# Fitting a minibinder to a HotDog domain

A lone tryptophan sits on a helix in the binding site of this target, the acyl-CoA thioesterase-like N-terminal HotDog domain-containing protein from Maritalea. Our 86-residue minibinder lays its second helix against that ring and a neighbouring helix, while its second strand pairs with a target strand.

Target sequence: MENRLDSAALEALIVEICAPWVQELGIKVLDLGENSARFVMPATEKILRHKGPNGGLVSGQALMAGSDTVSFLALSYLNGRFRNCVTVDMATNFMRPLPEGNVIFDAKVLSNGKRLATTRIDIMAEGSEKVATTSTGVFAYIEE

Starting binder: SSLPEEQAEAARIARALNAILAAYAAAADDDDEADPGVDSIDLSASQDDDGDIQYSIRFEFRDGRIPEFLEKFEELQEVLDDFFLR

Folding the sequences together gives this model.
Amino acid sequence: MENRLDSAALEALIVEICAPWVQELGIKVLDLGENSARFVMPATEKILRHKGPNGGLVSGQALMAGSDTVSFLALSYLNGRFRNCVTVDMATNFMRPLPEGNVIFDAKVLSNGKRLATTRIDIMAEGSEKVATTSTGVFAYIEE
Amino acid sequence: SSLPEEQAEAARIARALNAILAAYAAAADDDDEADPGVDSIDLSASQDDDGDIQYSIRFEFRDGRIPEFLEKFEELQEVLDDFFLR
């Protein structure tokens, strides 16, 4: 097993490298697997929609930002350090609404090469087995 | 709503997003900070096995990541919010 980051180190990366509003999402590490990691985001009033028929549901913006964040955290976990990267491609499917409460991000690293990495993120309400949103990302490392 | 109606609406919103994106790209000739770093945004509607209509969004980036994009380009966020309220 390579030198992998632990939960505390991953959470410290959020504080060190993420924009303040991303830090305010409150993402915490739940579980670390062989090529996967699970995270929780507390969906409170700040990231709930306040308008229209979807009032009180988790905003798509928070889900997309959360998916990007947990992707680089899962990659950093496997790499044993942060490696700076850019998004090449990101696709998100919104299948079911997510209510106020804890939101689970189940991140899987599908590939992690020298220059490119891919992730799959499944998002669900805490305690639910039904995936509400999925996100797939392709990332390019930009460190020399 | 029917799948064709939702597909037509997704296409209409995608045209609005990409028109705004093109305007930002044109402005970026004089100001690199205006460049959103995104080549295109695709929106689609599809039907799952249970007959429910689902929505998807796909970003193709030249540079940057989702959080920076969302923070800097409020006009795009407003159009995306209209899409997500469906």

All structures and changes in binding here come from computation, not experiment. Each design is made from the incumbent, the best binder so far, and compared with it.

## Phe84 to Gln

The binder's Phe84, in its second helix, rests against the target's Gly60, Met64 and Phe94. Due to its replacement by glutamine, the predicted interaction is severely undermined. No reliable placement emerges, so I can only infer that a polar amide, unaided, substitutes poorly for the ring on this nonpolar patch.

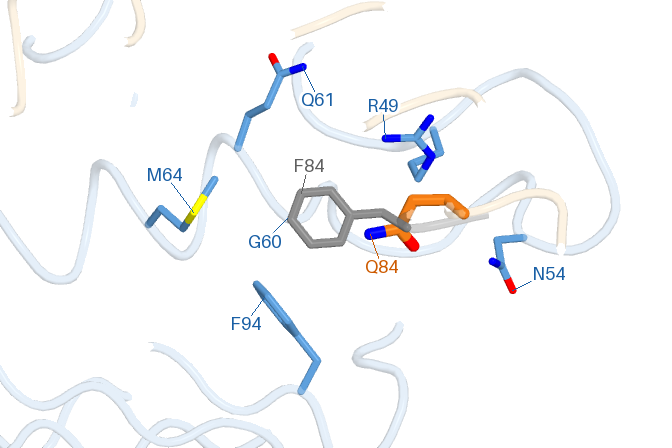
Phe84 to Gln, overlaid on the earlier pose, with the old side chain gray, the new one orange, and target residues including Gly60, Met64 and Phe94 blue. The close-ups each come from a single predicted structure, whose polar contacts are dashed; only those that persist from model to model count as bonds in the text.

## Glu60 to Asp, Phe61 to Trp, Ile66 to Gln, Leu85 to Ile

The binder's Glu60 lies near the target's like-charged Asp89, Phe61 pairs with Val88, Ile66 touches Met64, Asp68 and Met90, and Leu85 meets Arg49 and Asn54. When these replacements enter the incumbent, predicted binding is greatly weakened. The complex is too uncertain to interpret, and no single replacement can be blamed.

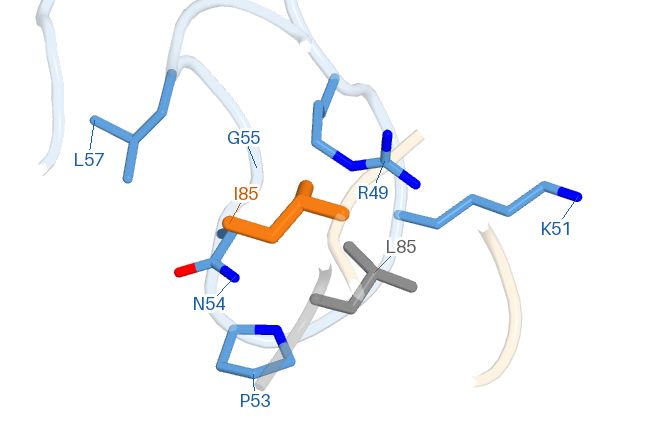
Leu85 to Ile, overlaid on the earlier pose near target Arg49 and Asn54.

## Leu70 to Ser

The binder's helical Leu70 spans the target's Trp21 and Gln61. With serine there, the binder is expected to bind far less readily. It finds no convincing position, plausibly because serine is too short and polar to cover the tryptophan.

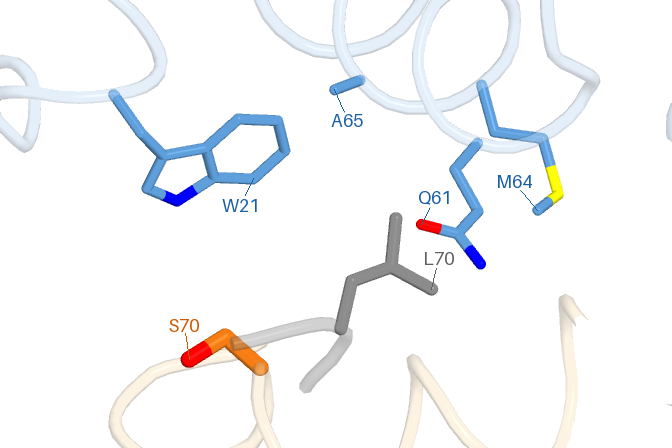
Leu70 to Ser, overlaid on the earlier pose near target Trp21 and Gln61.

## Phe59 to Met, Glu60 to Lys, Glu71 to Asp, Phe84 to Lys

Both binder phenylalanines touch the target's Met64, while Glu60 neighbours its Asp89 and Glu71 leans on its Trp21. In this model, the replacements appear to leave the binder no better or worse at binding.

Met59 preserves the strand contacts, and Lys60 removes a like-charge pairing. Lys84 leaves the nonpolar patch, but the binder's Leu80 now reaches target Gln61 and Met64. Gains may offset losses, so the ring at 84 is apparently dispensable in some settings. The starting binder remains the incumbent.

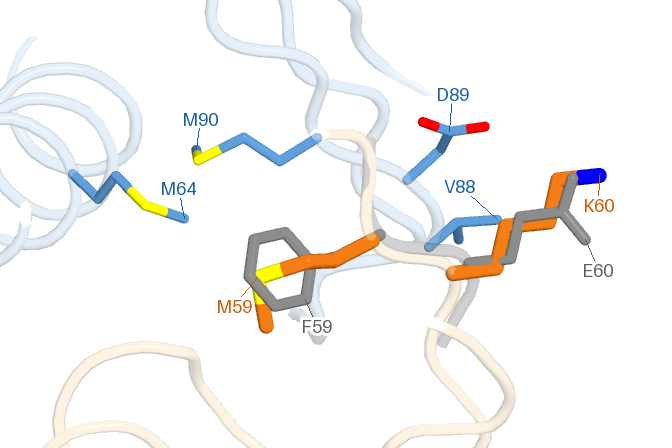
Phe59 to Met and Glu60 to Lys, with target Met64, Val88, Asp89 and Met90.

## Tyr55 to Lys, Arg58 to Ile, Arg65 to Thr, Asp81 to Ser

The binder's Arg58 and Arg65 form salt bridges with target Asp89 and Asp68; Tyr55 pairs with target Phe94, and Asp81 hydrogen-bonds to target Arg49 and Gln61. Due to these replacements, the modelled interaction is badly undermined, leaving no dependable arrangement. Losing the salt bridges is a plausible cause, though untested separately.

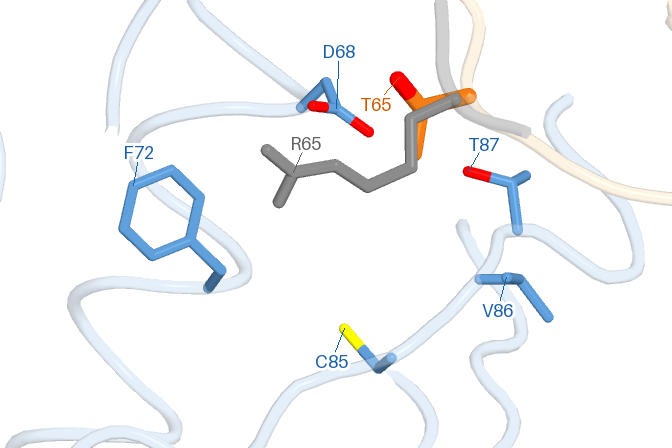
Arg65 to Thr, overlaid on the earlier pose near target Asp68, Phe72 and Val86.

## Tyr24 to Arg, Gln77 to Leu

Tyr24, in the binder's first helix, makes no lasting target contact; Gln77, in the second, lies against target Gln61. When arginine and leucine are introduced, predicted binding is greatly improved.

Leu77 still meets Gln61. The binder's Leu80 joins it and reaches target Met64, and Glu71 gains a hydrogen bond to target Trp21, although Asp81 and Arg86 lose hydrogen bonds. A more hydrophobic helix face probably seats better, but Arg24 could contribute indirectly. Both replacements are carried forward.

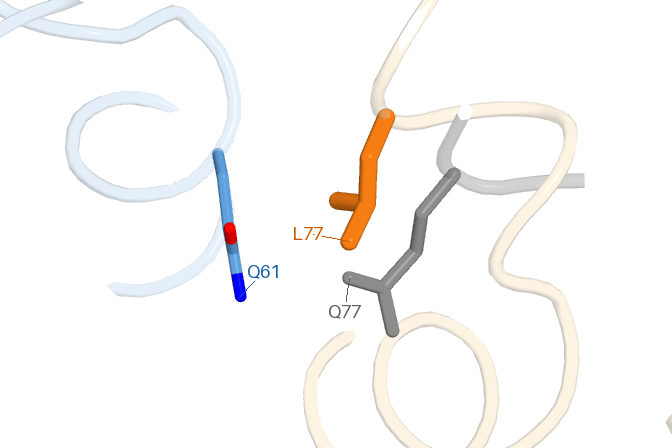
Gln77 to Leu beside target Gln61.

## Ile66 to Leu

Ile66 begins the binder's second helix, against target Met64, Asp68 and Met90. Given leucine instead, the binder is predicted to bind less readily. Leucine keeps those partners, but the adjacent Arg65 loses its packing and salt bridge with Asp68, and binder Gln54 its hydrogen bond to target Asn93. The cost may lie in those disturbed contacts.

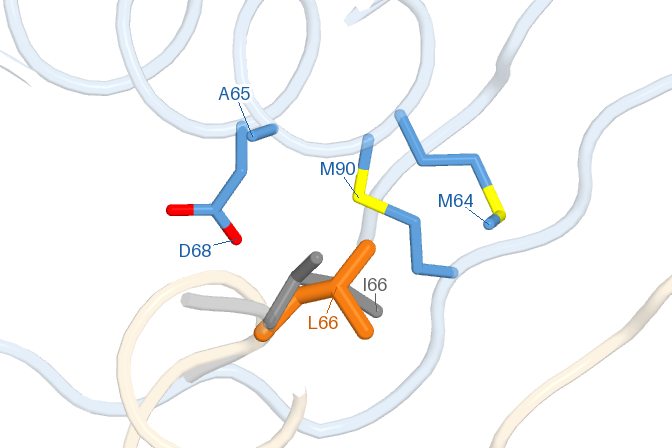
Ile66 to Leu among target Met64, Ala65, Asp68 and Met90.

## Gly64 to Ile, Phe84 to Trp

The binder's loop residue Gly64 makes a backbone hydrogen bond with target Thr87, and Phe84 now touches target Arg49, Gly60 and Phe94. In this model, enlarging both appears to leave the binder far worse at binding. Crowding at either site is conceivable, but there is no trustworthy complex to inspect.

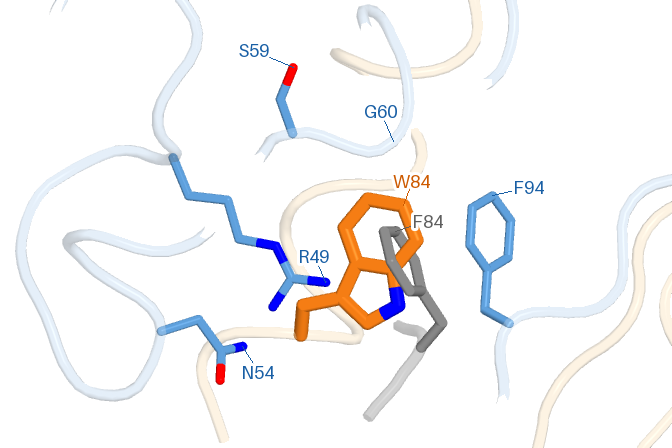
Phe84 to Trp, overlaid on the earlier pose near target Arg49, Gly60 and Phe94.

## Ile13 to Leu, Glu60 to Lys, Ile66 to Leu, Glu74 to Ser

The binder's helical Ile13 and Glu74 have no persistent target partners, Glu60 grazes target Val88, and Ile66 meets target Met64, Asp68 and Met90. Due to these replacements, the predicted interaction is reinforced, and all four are kept.

The binder's Leu70 gains target Met64 and Ala65, while Pro67 slips off target Trp21 and Val22. This time the Arg65 salt bridge survives. Since Leu66 alone was unfavorable, its companions presumably make the difference, perhaps by removing negative charge near target Asp89.

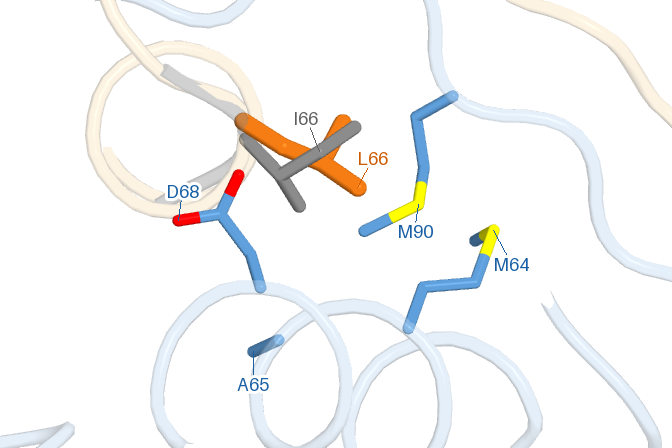
Ile66 to Leu, with target Met64, Ala65, Asp68 and Met90.

## Arg65 to Ile

From the binder's loop, Arg65 bridges to target Asp68 and lies along Val86. With isoleucine there, the binder is expected to bind much less readily. Ile65 holds no stable contact, and the neighbouring Gly64 loses its bond to target Thr87. Arginine's reach and polar tip probably anchor this loop.

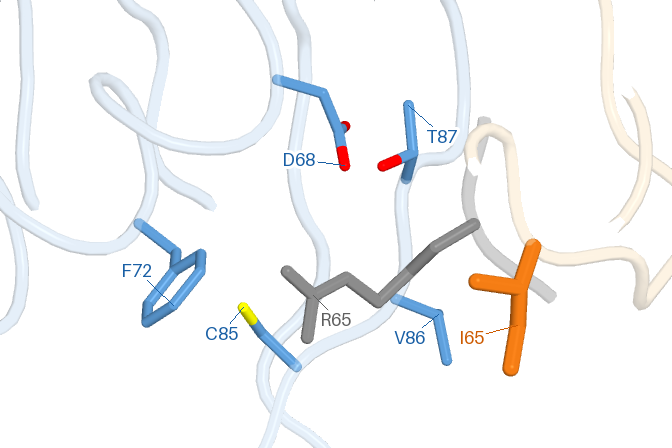
Arg65 to Ile near target Asp68, Val86 and Thr87.

## Phe61 to Tyr

The binder's strand residue Phe61 covers target Thr87 and Val88, pairing with the latter's backbone. In this model, tyrosine appears to leave the binder far worse at binding. The local contacts persist and do not explain the drop; the added hydroxyl may be costly to bury.

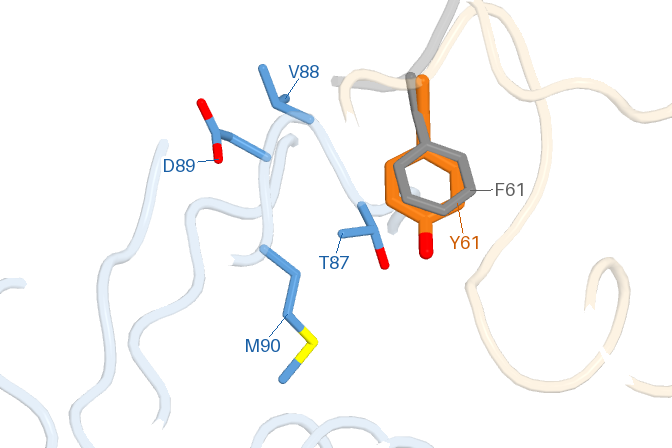
Phe61 to Tyr beside target Thr87 and Val88.

## Pro4 to Glu, Pro67 to Leu, Ser74 to Pro, Leu85 to Gly

The binder's Pro4 has no regular target contact. Along its second helix, Pro67 touches target Ala65 and Asp68, Ser74 brushes Gln61, and Leu85 meets Arg49 and Asn54. Under these replacements, the predicted interaction is essentially undisturbed, and the incumbent stays.

Leu67 adds target Trp21 and Val22, whereas Gly85 gives up most of its packing. Proline within a helix also tends to distort it, so opposing effects may cancel.

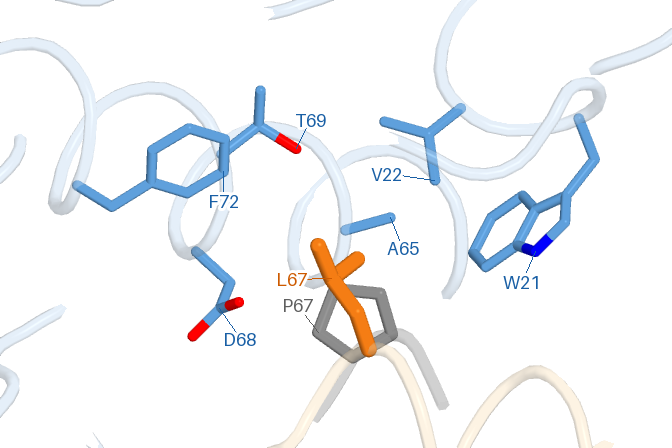
Pro67 to Leu among target Trp21, Val22, Ala65 and Asp68.

## Ile57 to Asn, Arg58 to Phe

On the binder's strand, Ile57 pairs with target Thr92, and Arg58 lies over Ala91 while bridging to Asp89. When both replacements are introduced, computed binding is sharply weakened. Backbone pairing survives and Phe58 covers the same residues, but the salt bridge is gone. That loss, or asparagine's poorer fit to a strand, could be responsible.

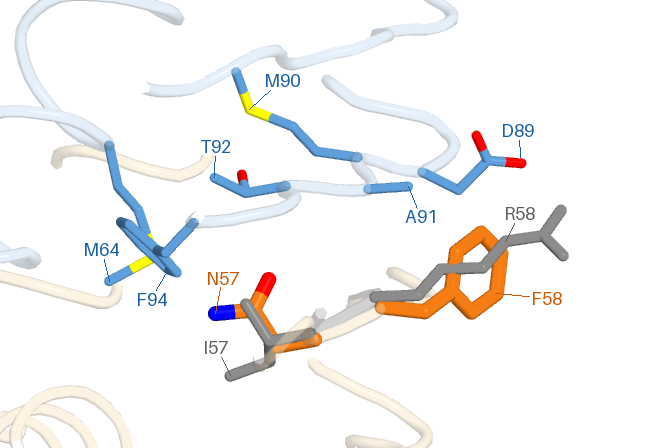
Ile57 to Asn and Arg58 to Phe opposite target Asp89, Ala91 and Thr92.

## Pro67 to Leu

The binder's Pro67 sits against target Ala65 and Asp68. With leucine as the only change, the binder is predicted to bind more readily. Leu67 retains those contacts and extends to target Trp21 and Val22, probably burying more hydrophobic surface. This design becomes the incumbent, and suggests that the earlier companions of Leu67 masked its benefit.

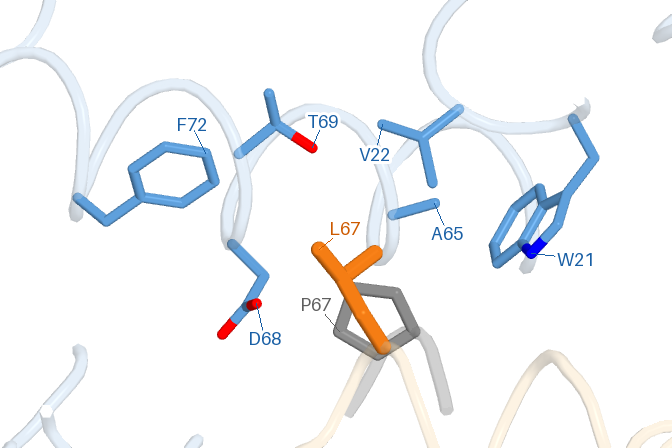
Pro67 to Leu, with target Trp21, Val22, Ala65 and Asp68.

## Phe61 to Tyr, Leu66 to Thr, Glu78 to Gln, Asp82 to His

The binder's Phe61 and Leu66 both engage target Thr87, with Leu66 also against Met64, Asp68 and Met90. Glu78 skims target Gln61, and Asp82 bridges to target Arg49. In this model, the replacements appear to leave the binder much worse at binding, without a credible docked position. Tyr61 was damaging alone and may suffice; the others cannot be judged separately.

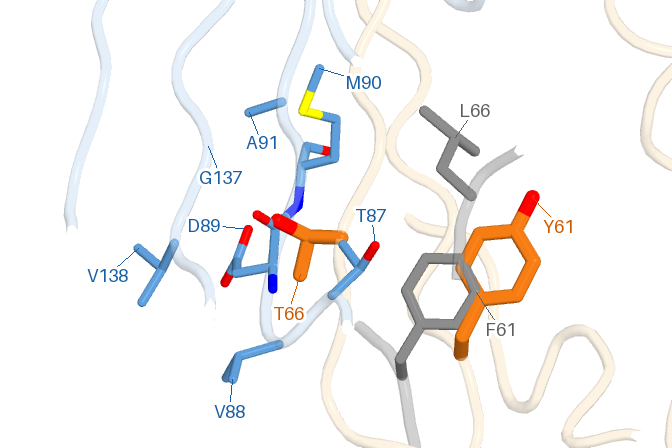
Leu66 to Thr and Phe61 to Tyr, overlaid on the earlier pose near target Thr87, Val88 and Met90.

## Gln7 to Glu, Leu76 to Val, Asp82 to Glu, Leu85 to Gly

The binder's Gln7 and Leu76 lack steady target partners; Asp82 forms a salt bridge with target Arg49, and Leu85 rests on Arg49 and Asn54. Due to these replacements, the computed interaction is undermined. Glu82 loses the bridge despite keeping the charge, and Gly85 scarcely reaches the target, suggesting a looser hold around Arg49.

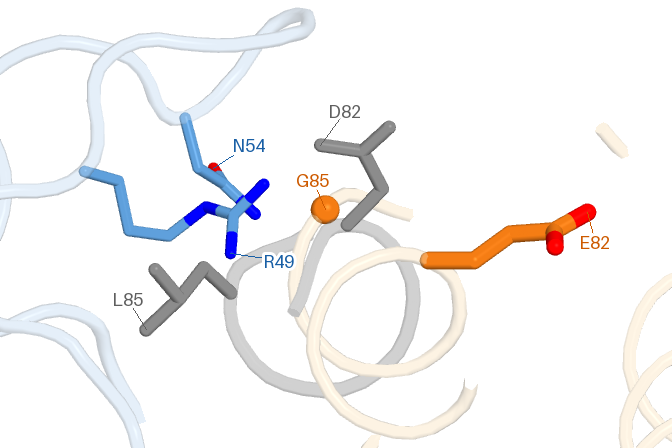
Leu85 to Gly and Asp82 to Glu near target Arg49 and Asn54, with the old binder overlaid on the new pose.

## Leu70 to Val

The binder's Leu70 now contacts target Trp21, Met64 and Ala65. When valine is introduced, predicted binding is greatly weakened. Only the Trp21 contact remains at this position. Taken with the serine result, this suggests that reach matters here and hydrophobicity alone is insufficient.

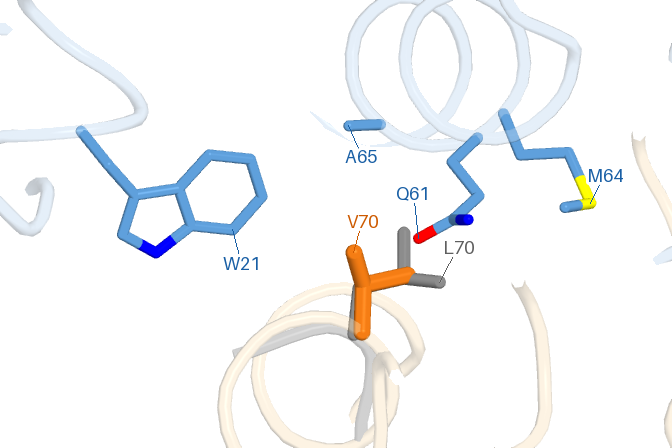
Leu70 to Val among target Trp21, Met64 and Ala65.

## Gly64 to Thr

The binder's Gly64 bonds to the backbone of target Thr87. With threonine there, the binder is expected to bind less readily. That bond persists, and only the binder's distant Asp81 loses packing against target Arg49, so the contacts explain little. The loop may prefer glycine's conformational freedom to branched threonine or isoleucine.

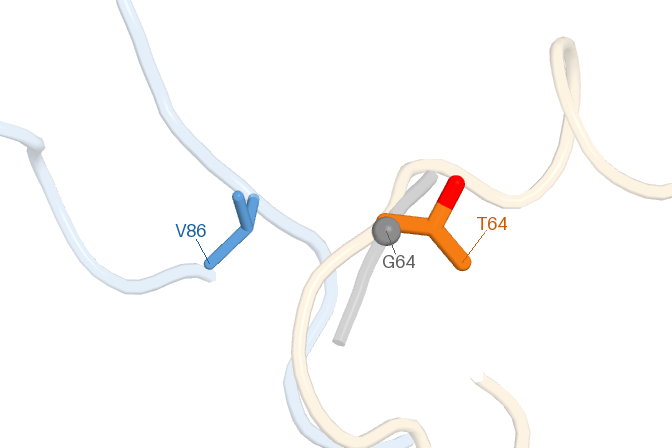
Gly64 to Thr beside target Val86.

## Leu66 to Tyr

The binder's Leu66 nestles among target Met64, Asp68 and Met90, its backbone bonded to Thr87. In this model, tyrosine appears to leave the binder far worse at binding. Those contacts remain, but the binder's Leu70 loses target Met64, as though the larger ring disrupts neighbouring packing.

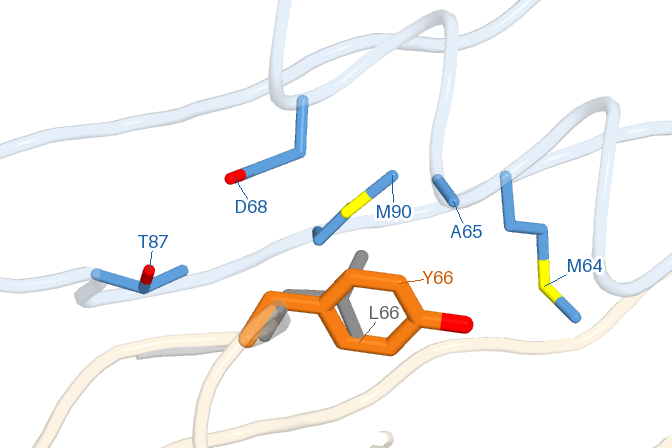
Leu66 to Tyr among target Met64, Asp68, Thr87 and Met90.

## What this target wants

The best design overall comes from the lone Pro67 to Leu replacement and is predicted to bind far better than the start. It also carries Ile13 to Leu, Tyr24 to Arg, Glu60 to Lys, Ile66 to Leu, Glu74 to Ser and Gln77 to Leu.

Final binder: SSLPEEQAEAARLARALNAILAARAAAADDDDEADPGVDSIDLSASQDDDGDIQYSIRFKFRDGRLLEFLEKFSELLEVLDDFFLR

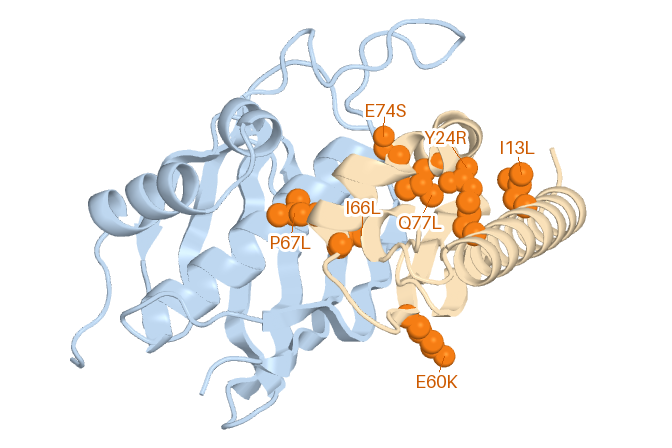
The final complex, with the target pale blue, the binder pale orange, and side chains that differ from the start as orange spheres.

The predictions favor a binder strand whose residues 55, 57, 59 and 61 pair with the backbones of target Phe94, Thr92, Met90 and Val88. They prefer phenylalanine to tyrosine at 61 and, on the evidence of combined replacements, isoleucine at 57 with positive side chains at 58 and 60 near target Asp89. The binder's loop does best with Gly64 and Arg65; that arginine bridges to target Asp68 in earlier models and hydrogen-bonds to target Asn84 and the Cys85 backbone in the final one.

On the binder's helix, they favor leucines at 67 and 70, long enough to span target Trp21 and Ala65, and a medium aliphatic side chain at 66. Leu77 against target Gln61, and Asp82 and Leu85 against target Arg49, have support only from combinations. Phe84 against target Phe94 is the safer choice, although lysine passes in one combination. The changes to avoid are shortening position 70, placing tyrosine at 61 or 66, putting a branched residue at 64, and removing the binder's interface arginines.